Reading a helical minibinder against an anti-sigma factor antagonist

The target is the anti-sigma factor antagonist from Allokutzneria, possibly one domain of it: MSVDPLTVTARAEDDRWLVAFSGPVDLATRAPFTAALDRAAERGERAVVLDLTAVTFMGSTALWGLVRLHQRLREQNRDLRLVAAHDAVLLPLRVTGLDAEFAVTAP
The starting binder, a minibinder of 68 residues, is the first template: SRREEVKREARESARNYVLIYKYLGKKFGLSPEELAKRVWEYGMDPAGLDEIGYEEFVEIMKEEWEKV

The predicted pose of the binder on its target:
Amino acid sequence: MSVDPLTVTARAEDDRWLVAFSGPVDLATRAPFTAALDRAAERGERAVVLDLTAVTFMGSTALWGLVRLHQRLREQNRDLRLVAAHDAVLLPLRVTGLDAEFAVTAP
Amino acid sequence: SRREEVKREARESARNYVLIYKYLGKKFGLSPEELAKRVWEYGMDPAGLDEIGYEEFVEIMKEEWEKV
Repeated sequence: MSVDPLTVTARAEDDRWLVAFSGPVDLATRAPFTAALDRAAERGERAVVLDLTAVTFMGSTALWGLVRLHQRLREQNRDLRLVAAHDAVLLPLRVTGLDAEFAVTAP
Repeated sequence: SRREEVKREARESARNYVLIYKYLGKKFGLSPEELAKRVWEYGMDPAGLDEIGYEEFVEIMKEEWEKV
């Protein structure tokens, strides 16, 4: 379990809600991560873009949270896009097969 | 205790993976043992899986598998 913090910033740009994370997403940082995803789901922009390029660890809590957000946005006819480049994010997505479920782009 | 904390974390992780694989439609094509092996081999969970050992993790996965 990491003691490093997770920092979250967010802003609207055009018809997108942009959320950037820095640090680990694990059980210790679950609360701010979940809150950010809930906030994004409550917004009205057509697309939610999650910038995961500064994420240092993505555990099962992060993966399941992304699945739930994806389902919620799809029910709202809204899109989810993940921005990622580091194996800390890409490897968990690939091993689970979630990389086929999400729109993942390089920064 | 440290060991009991690690077991709780492993259980939460196992449950999350079972839910993910159910979402993907892959649960019925796997066994809990197969899923535990994938999680164990890639070391995707927080530190501490080595603290409880592979066989204990398999049993935790079986338990969570049946709940979902």
All structures and binding changes given here are computed by a model; none has been measured.

The first mutant carries two mutations in the binder's helix 1, L19F and Y21H. Once L19F and Y21H are in the sequence, predicted affinity will be lower, so the template stays as it is; only a mutant predicted to bind better replaces it. In the template, L19 packs against the target's W64 and Y21 against its T96. F19 keeps W64 and adds V67, but H21 has no lasting contact. Nearby, Y23 loses both its hydrogen bond and its packing with the target's E101, while K27 forms a salt bridge there. L24 gains G97 and F28 gains T96. The lost contacts probably outweigh the new ones, though the pair cannot say which mutation is at fault.

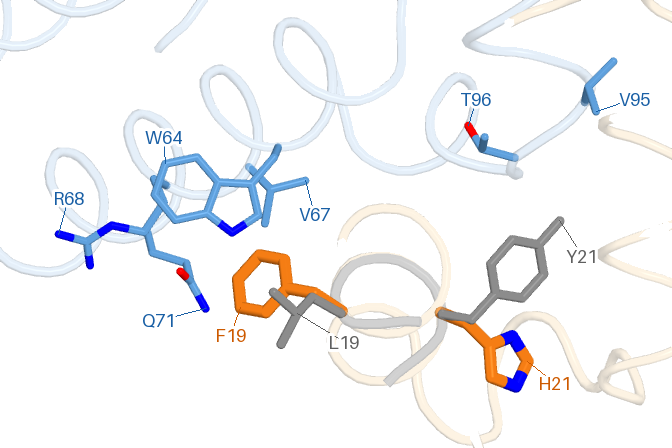
Close-up of L19F and Y21H, with the old side chains in gray, the new ones in orange and the target's residues, among them W64, V67 and T96, in blue. Each close-up shows one of several predicted models, with close polar atoms joined by dashes; the description keeps to bonds found in a majority of the models.

The next mutant joins N16Y, in helix 1, to K26F, in the loop after it. The verdict on N16Y with K26F is reduced binding, again as a prediction, and the template stands. N16 hydrogen-bonds to the target's S60 and packs on S60 and W64; Y16 keeps the packing but not the hydrogen bond. K26 hydrogen-bonds to the backbone of T96, and F26 finds no stable partner. Phenylalanine's side chain has no polar group to replace that bond, which may be part of the cost. Y23 also loses E101, despite new contacts from L24 to G97 and from R38 to the backbone of V95.

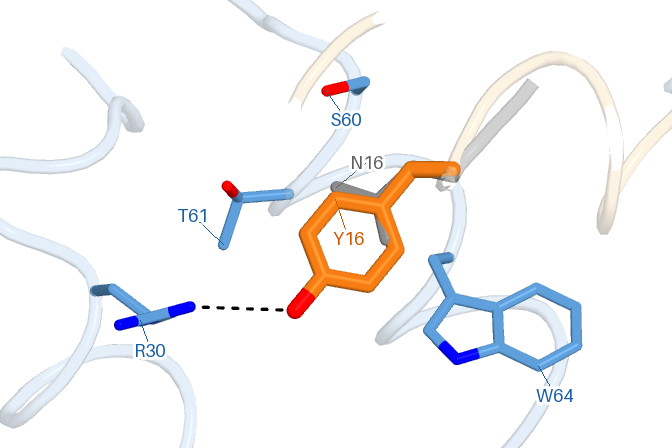
Close-up of N16Y beside the target's R30, S60, T61 and W64.

Now, when it comes to I20L plus Y23R, both in helix 1, predicted binding to the target gets much worse, and the template is kept. I20 packs on L63, W64 and L98 of the target. Y23 packs on V67, Q71, L98 and E101 and hydrogen-bonds to E101. For this mutant the model settles on no reliable placement, so there are no new contacts to read. Arginine puts a charge where an aromatic ring was, a plausible source of trouble, but the pair does not separate it from I20L.

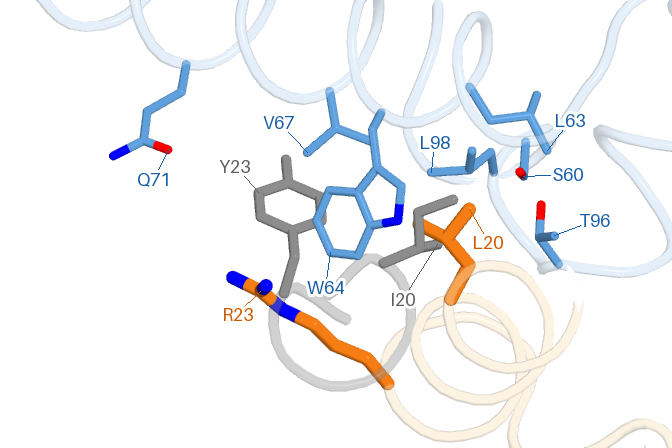
Close-up of I20L and Y23R, with target residues including L63, W64, V67, Q71 and L98.

Two more helix 1 positions change together in S13Y and Y17M. Should S13Y and Y17M be made, recognition of the target will deteriorate sharply, the model predicts; the template remains. S13 only grazes S60, whereas Y13 packs on it. Y17 packs on S60, L63 and T96, but M17 merely brushes S60 and T96 and leaves L63. Y23's hydrogen bond to E101 goes too, while Y42 picks up L91. Methionine has no aromatic ring, which may explain the thinner contact at position 17.

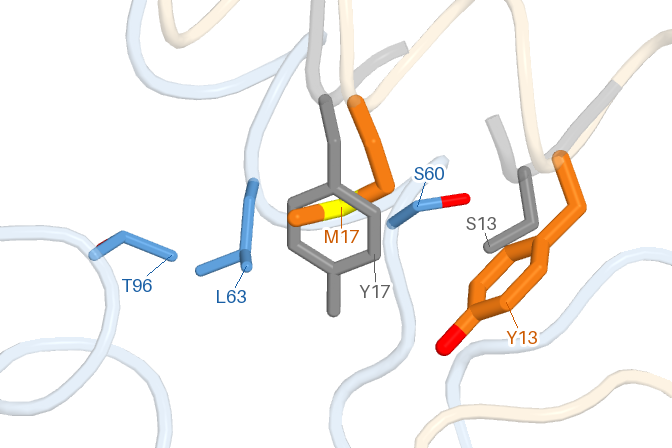
Close-up of Y17M and S13Y near the target's S60, L63 and T96.

L19V / the target: strongly unfavorable, by prediction, and the template holds. This mutation stands alone, so the effect belongs to it. L19 in helix 1 packs on the target's W64; with V19 the model finds no pose it trusts. Valine is smaller than leucine and probably fills the space beside W64 less well.

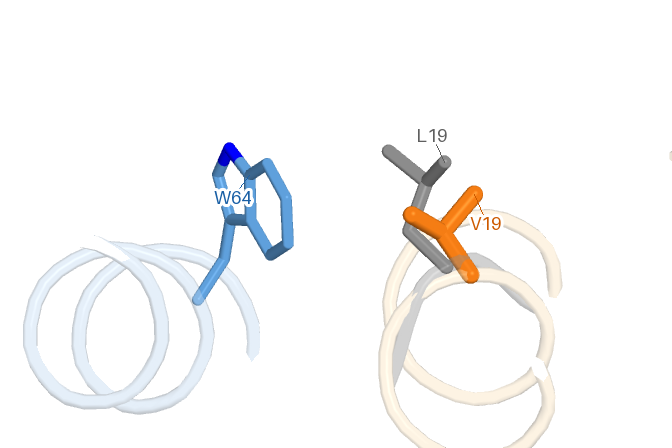
Close-up of L19V beside the target's W64.

Consider E12L with Y17H, both in helix 1, a mutant that tends to worsen predicted binding and leaves the template in place. E12 packs on L27 and forms a salt bridge with the target's R30. L12 has only loose contact with L27, R30, S60 and T61, since an uncharged side chain cannot pair with arginine. H17 keeps S60 but loses L63 and T96. Y42 gains L91. Loss of the charge pair probably contributes, though the two mutations are not separated.

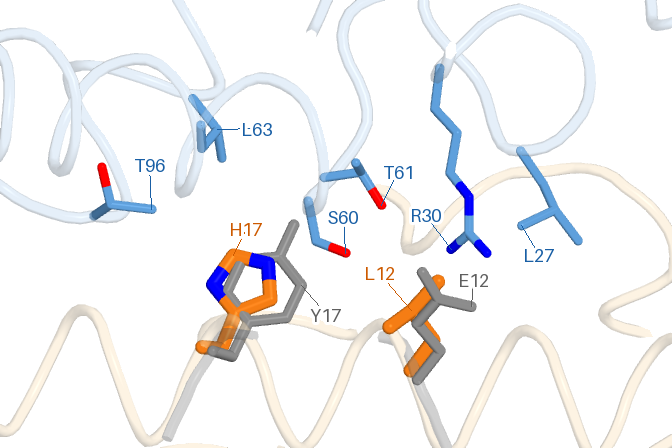
Close-up of E12L and Y17H, with target residues including L27, R30, S60 and L63.

Once Y17E is in the sequence, predicted affinity will be much lower, and the template does not change. E17 still packs on S60, but L63 and T96 are gone. Y23 loses its hydrogen bond to E101, and M44 gains T96. A negative charge is a poor match for nonpolar L63, which likely accounts for some of the damage.

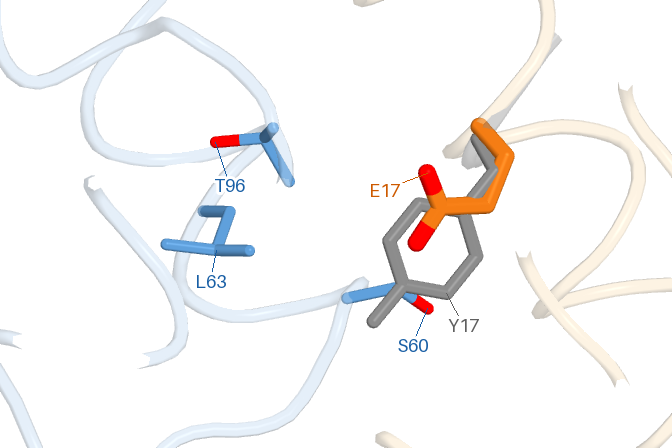
Close-up of Y17E and the target's S60, L63 and T96.

The verdict on L24F, near the end of helix 1, is reduced binding in the model, so the template stays. L24 packs on L98 and E101; F24 keeps both and adds V67. Meanwhile Y23 loses its packing and its hydrogen bond with E101. Perhaps the bulkier ring disturbs its neighbor, so that a gain at one position is paid for at another.

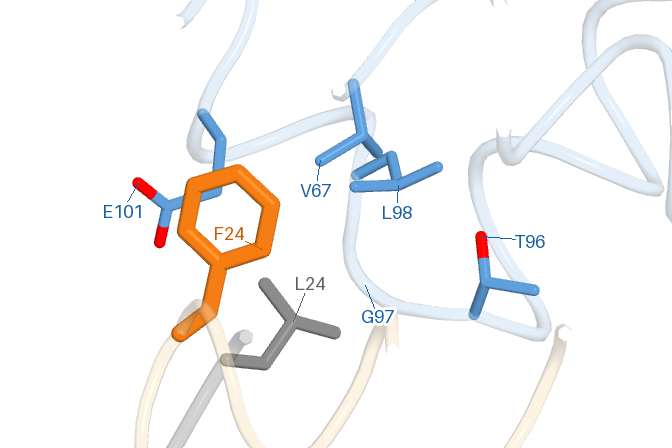
Close-up of L24F among the target's V67, T96, G97, L98 and E101.

Now, when it comes to G43L, in helix 2, predicted binding to the target gets better, and the mutant becomes the new template. G43 has no steady contact with the target, while L43 packs on P92 and V95. All three side chains are nonpolar, so the likely gain is a new greasy contact where glycine offers almost nothing.

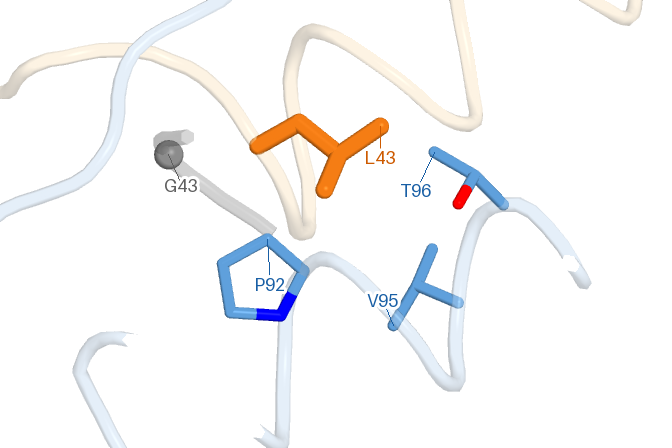
Close-up of G43L, with the old binder laid onto the new pose, near the target's P92, V95 and T96.

On the template with L43, the next mutant combines I20R in helix 1 with Y42R in helix 2. Should I20R and Y42R be made, recognition of the target will deteriorate badly, according to the prediction, and the template is retained. I20 packs on L63, W64 and L98, and Y42 on V95. The mutant has no dependable pose. Arginine's charge probably suits neither of these largely nonpolar surroundings, but the shares of blame are unknown.

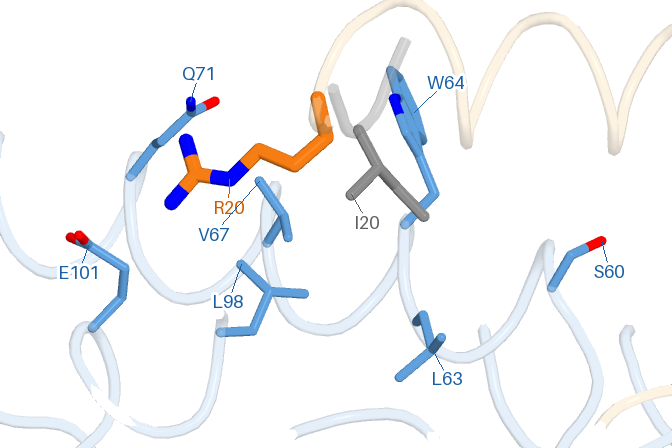
Close-up of I20R, with target residues including L63, W64, V67 and L98.

Y17F / the target: no effect worth noting in the prediction, so the template is not replaced. In the current template Y17 packs on S60 and L63, and F17 does the same. The two side chains differ by one hydroxyl group, which therefore seems to matter little here; the ring is what they share.

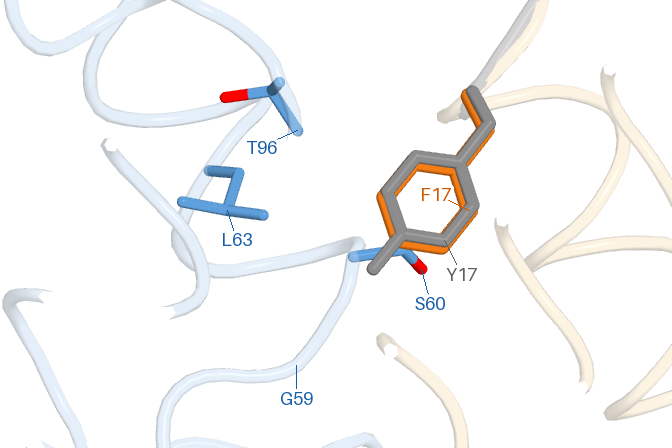
Close-up of Y17F near the target's G59, S60, L63 and T96.

Consider Y17F again, now together with Y23R, a mutant that tends to worsen predicted binding greatly; the template stays. No trustworthy pose comes out of the model. Y17F alone is neutral, so suspicion falls on Y23R, or on the combination. Y23 packs on V67, Q71 and E101 and hydrogen-bonds to E101. Arginine could in principle pair with E101's charge, but that evidently does not make up for losing the tyrosine.

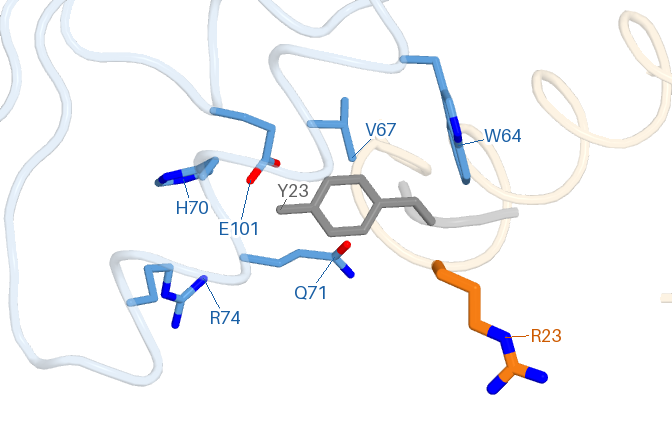
Close-up of Y23R, with target residues including V67, Q71, R74 and E101.

Once L19I is in the sequence, predicted affinity will be far lower, and the template is unchanged. I19 still packs on W64, as L19 does. The losses lie around it: N16 leaves W64, Y21 loses a hydrogen bond to the backbone of V95, and K26 loses one to the backbone of T96. Isoleucine matches leucine in size but not in shape, and that may be enough to upset the fit.

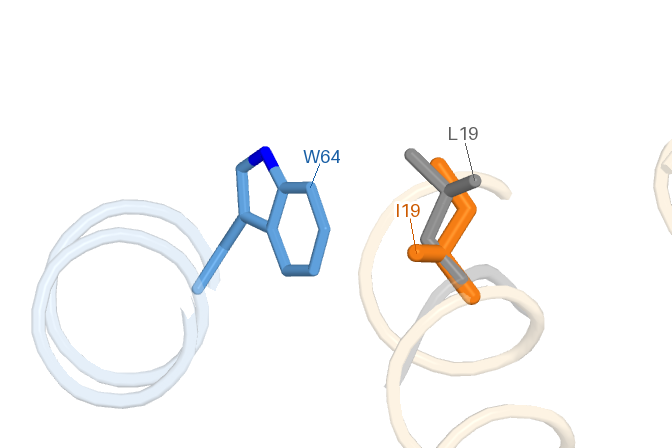
Close-up of L19I beside the target's W64.

The next mutant pairs R38W, in helix 2, with D45Y, in the loop that follows. The verdict on R38W with D45Y is greatly reduced binding, as predicted, and the template stands. Yet W38 packs on V95 just as R38 does, and Y45 on F57 just as D45 does. The contacts do not explain the drop.

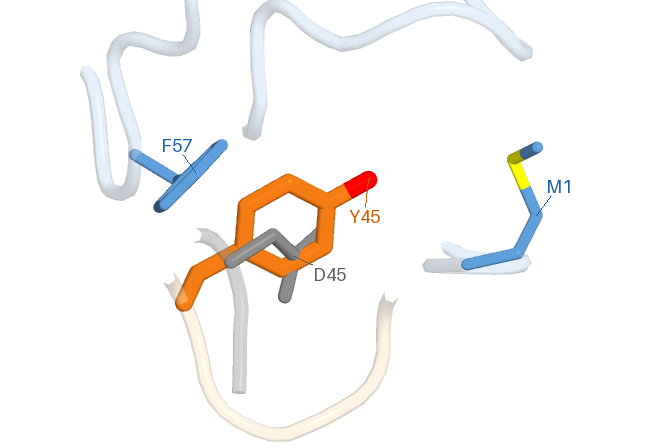
Close-up of D45Y near the target's M1 and F57.

Now, when it comes to D45G, predicted binding to the target stays about where it was, so the template is kept. D45 packs on F57, and G45 has no steady contact at all. That single contact appears to be worth little in this template.

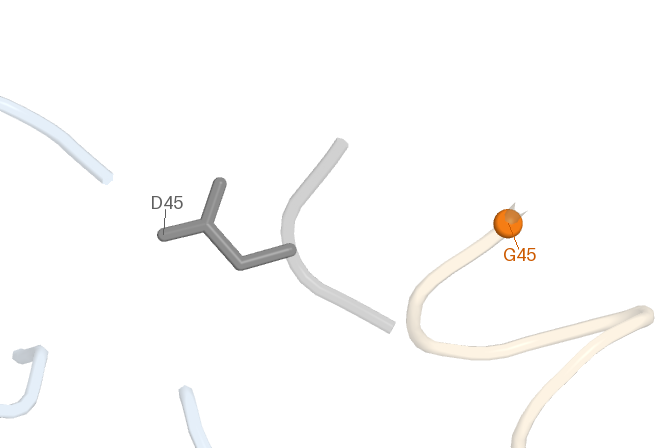
Close-up of D45G, with the old binder laid onto the new pose and no target residue near enough to be drawn.

The following mutant has Y21M in helix 1 and A47P in the loop after helix 2. Should Y21M and A47P be made, recognition of the target will improve, the model predicts, and both mutations join L43 in the new template. M21 keeps T96 but gives up the hydrogen bond to the backbone of V95. A47 has no steady contact, while P47 packs on F57, a nonpolar meeting that may help. L24 gains G97, L43 gains L91 and D45 gains G59; S13, K26 and R38 each lose a contact. The credit belongs to the pair.

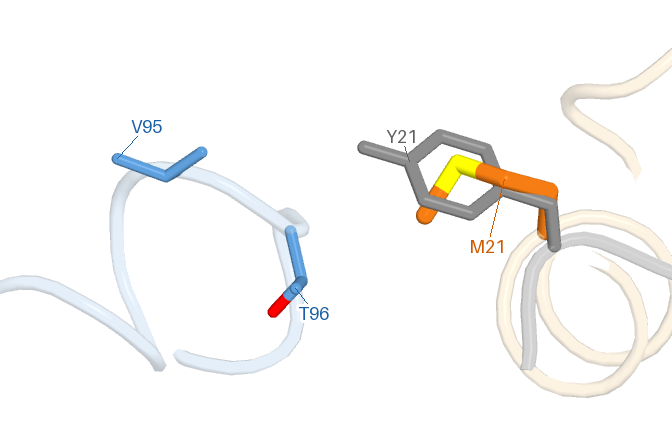
Close-up of Y21M and the target's V95 and T96.

I20W / the target: strongly unfavorable, by prediction, and the template stays. I20 packs on L63, W64 and L98, and W20 yields no pose to rely on. Tryptophan is nonpolar enough but much larger, so the likely problem is room.

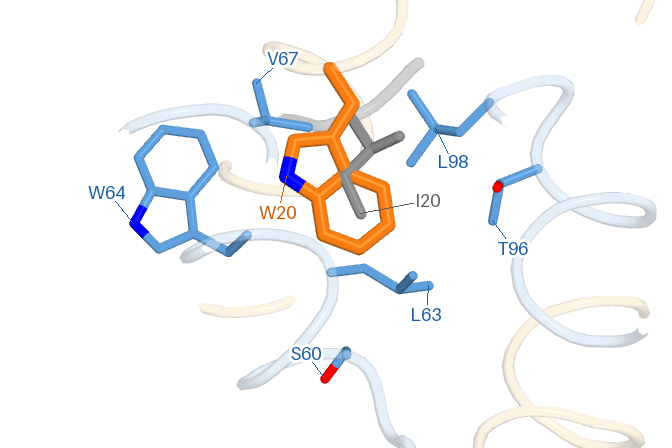
Close-up of I20W, with target residues including L63, W64, V67 and L98.

Consider S13L with K26S, which tends to worsen predicted binding severely, leaving the template as it was. S13 scarcely meets S60, while L13 packs on L27. K26 has only faint contact with T96 and G97, and S26 has none that lasts. L43 loses L91, and D45 loses G59 and a hydrogen bond to the backbone of S60. These losses fit the result, but do not show which mutation causes them.

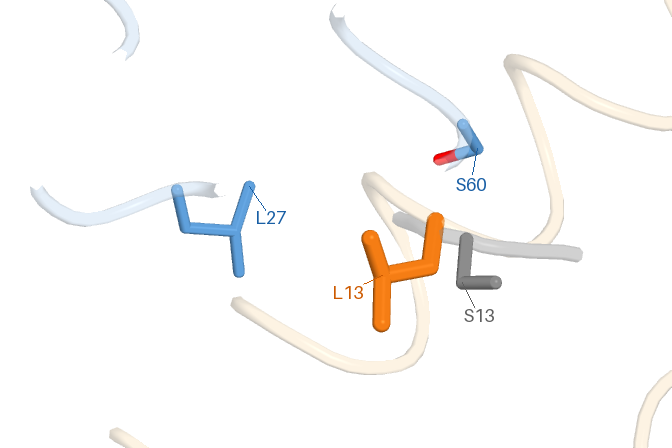
Close-up of S13L and the target's L27 and S60.

The best design is therefore the template carrying G43L, Y21M and A47P, predicted to bind far better than the starting binder: SRREEVKREARESARNYVLIMKYLGKKFGLSPEELAKRVWEYLMDPPGLDEIGYEEFVEIMKEEWEKV

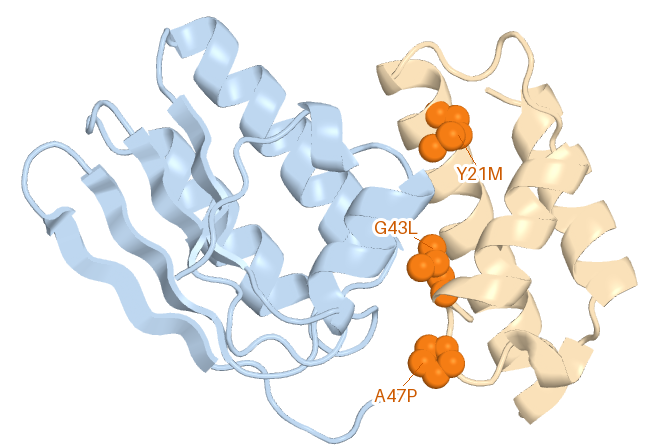
The whole final complex, with the target in pale blue, the binder in pale orange and the side chains that differ from the start as orange spheres.

What does this target want from a binder? The predictions favor a helix 1 that fits closely. Position 19 wants leucine against W64: valine and isoleucine each cost a great deal alone, and phenylalanine fared worse in a pair. Position 20 wants a mid-sized nonpolar side chain among L63, W64 and L98; tryptophan fails alone, while arginine and leucine failed only in pairs. Position 17 wants an aromatic ring, tyrosine or phenylalanine, and not glutamate. Position 23 wants tyrosine, near V67, Q71 and E101, and arginine there looks harmful. Leucine suits position 24 better than phenylalanine.

Polar partners count as well. E12 offers R30 a salt bridge and N16 offers S60 a hydrogen bond, and both are best kept, though each was changed only alongside another residue. Beyond helix 1, leucine at position 43 is the clearest gain, set against L91, P92 and V95. Proline at 47, near F57, and methionine at 21, on T96, are favored as a pair. Position 45 tolerates glycine, at least before the last two mutations were added. Above all, avoid putting charge into the nonpolar patches or changing the size or shape of a side chain that already fits.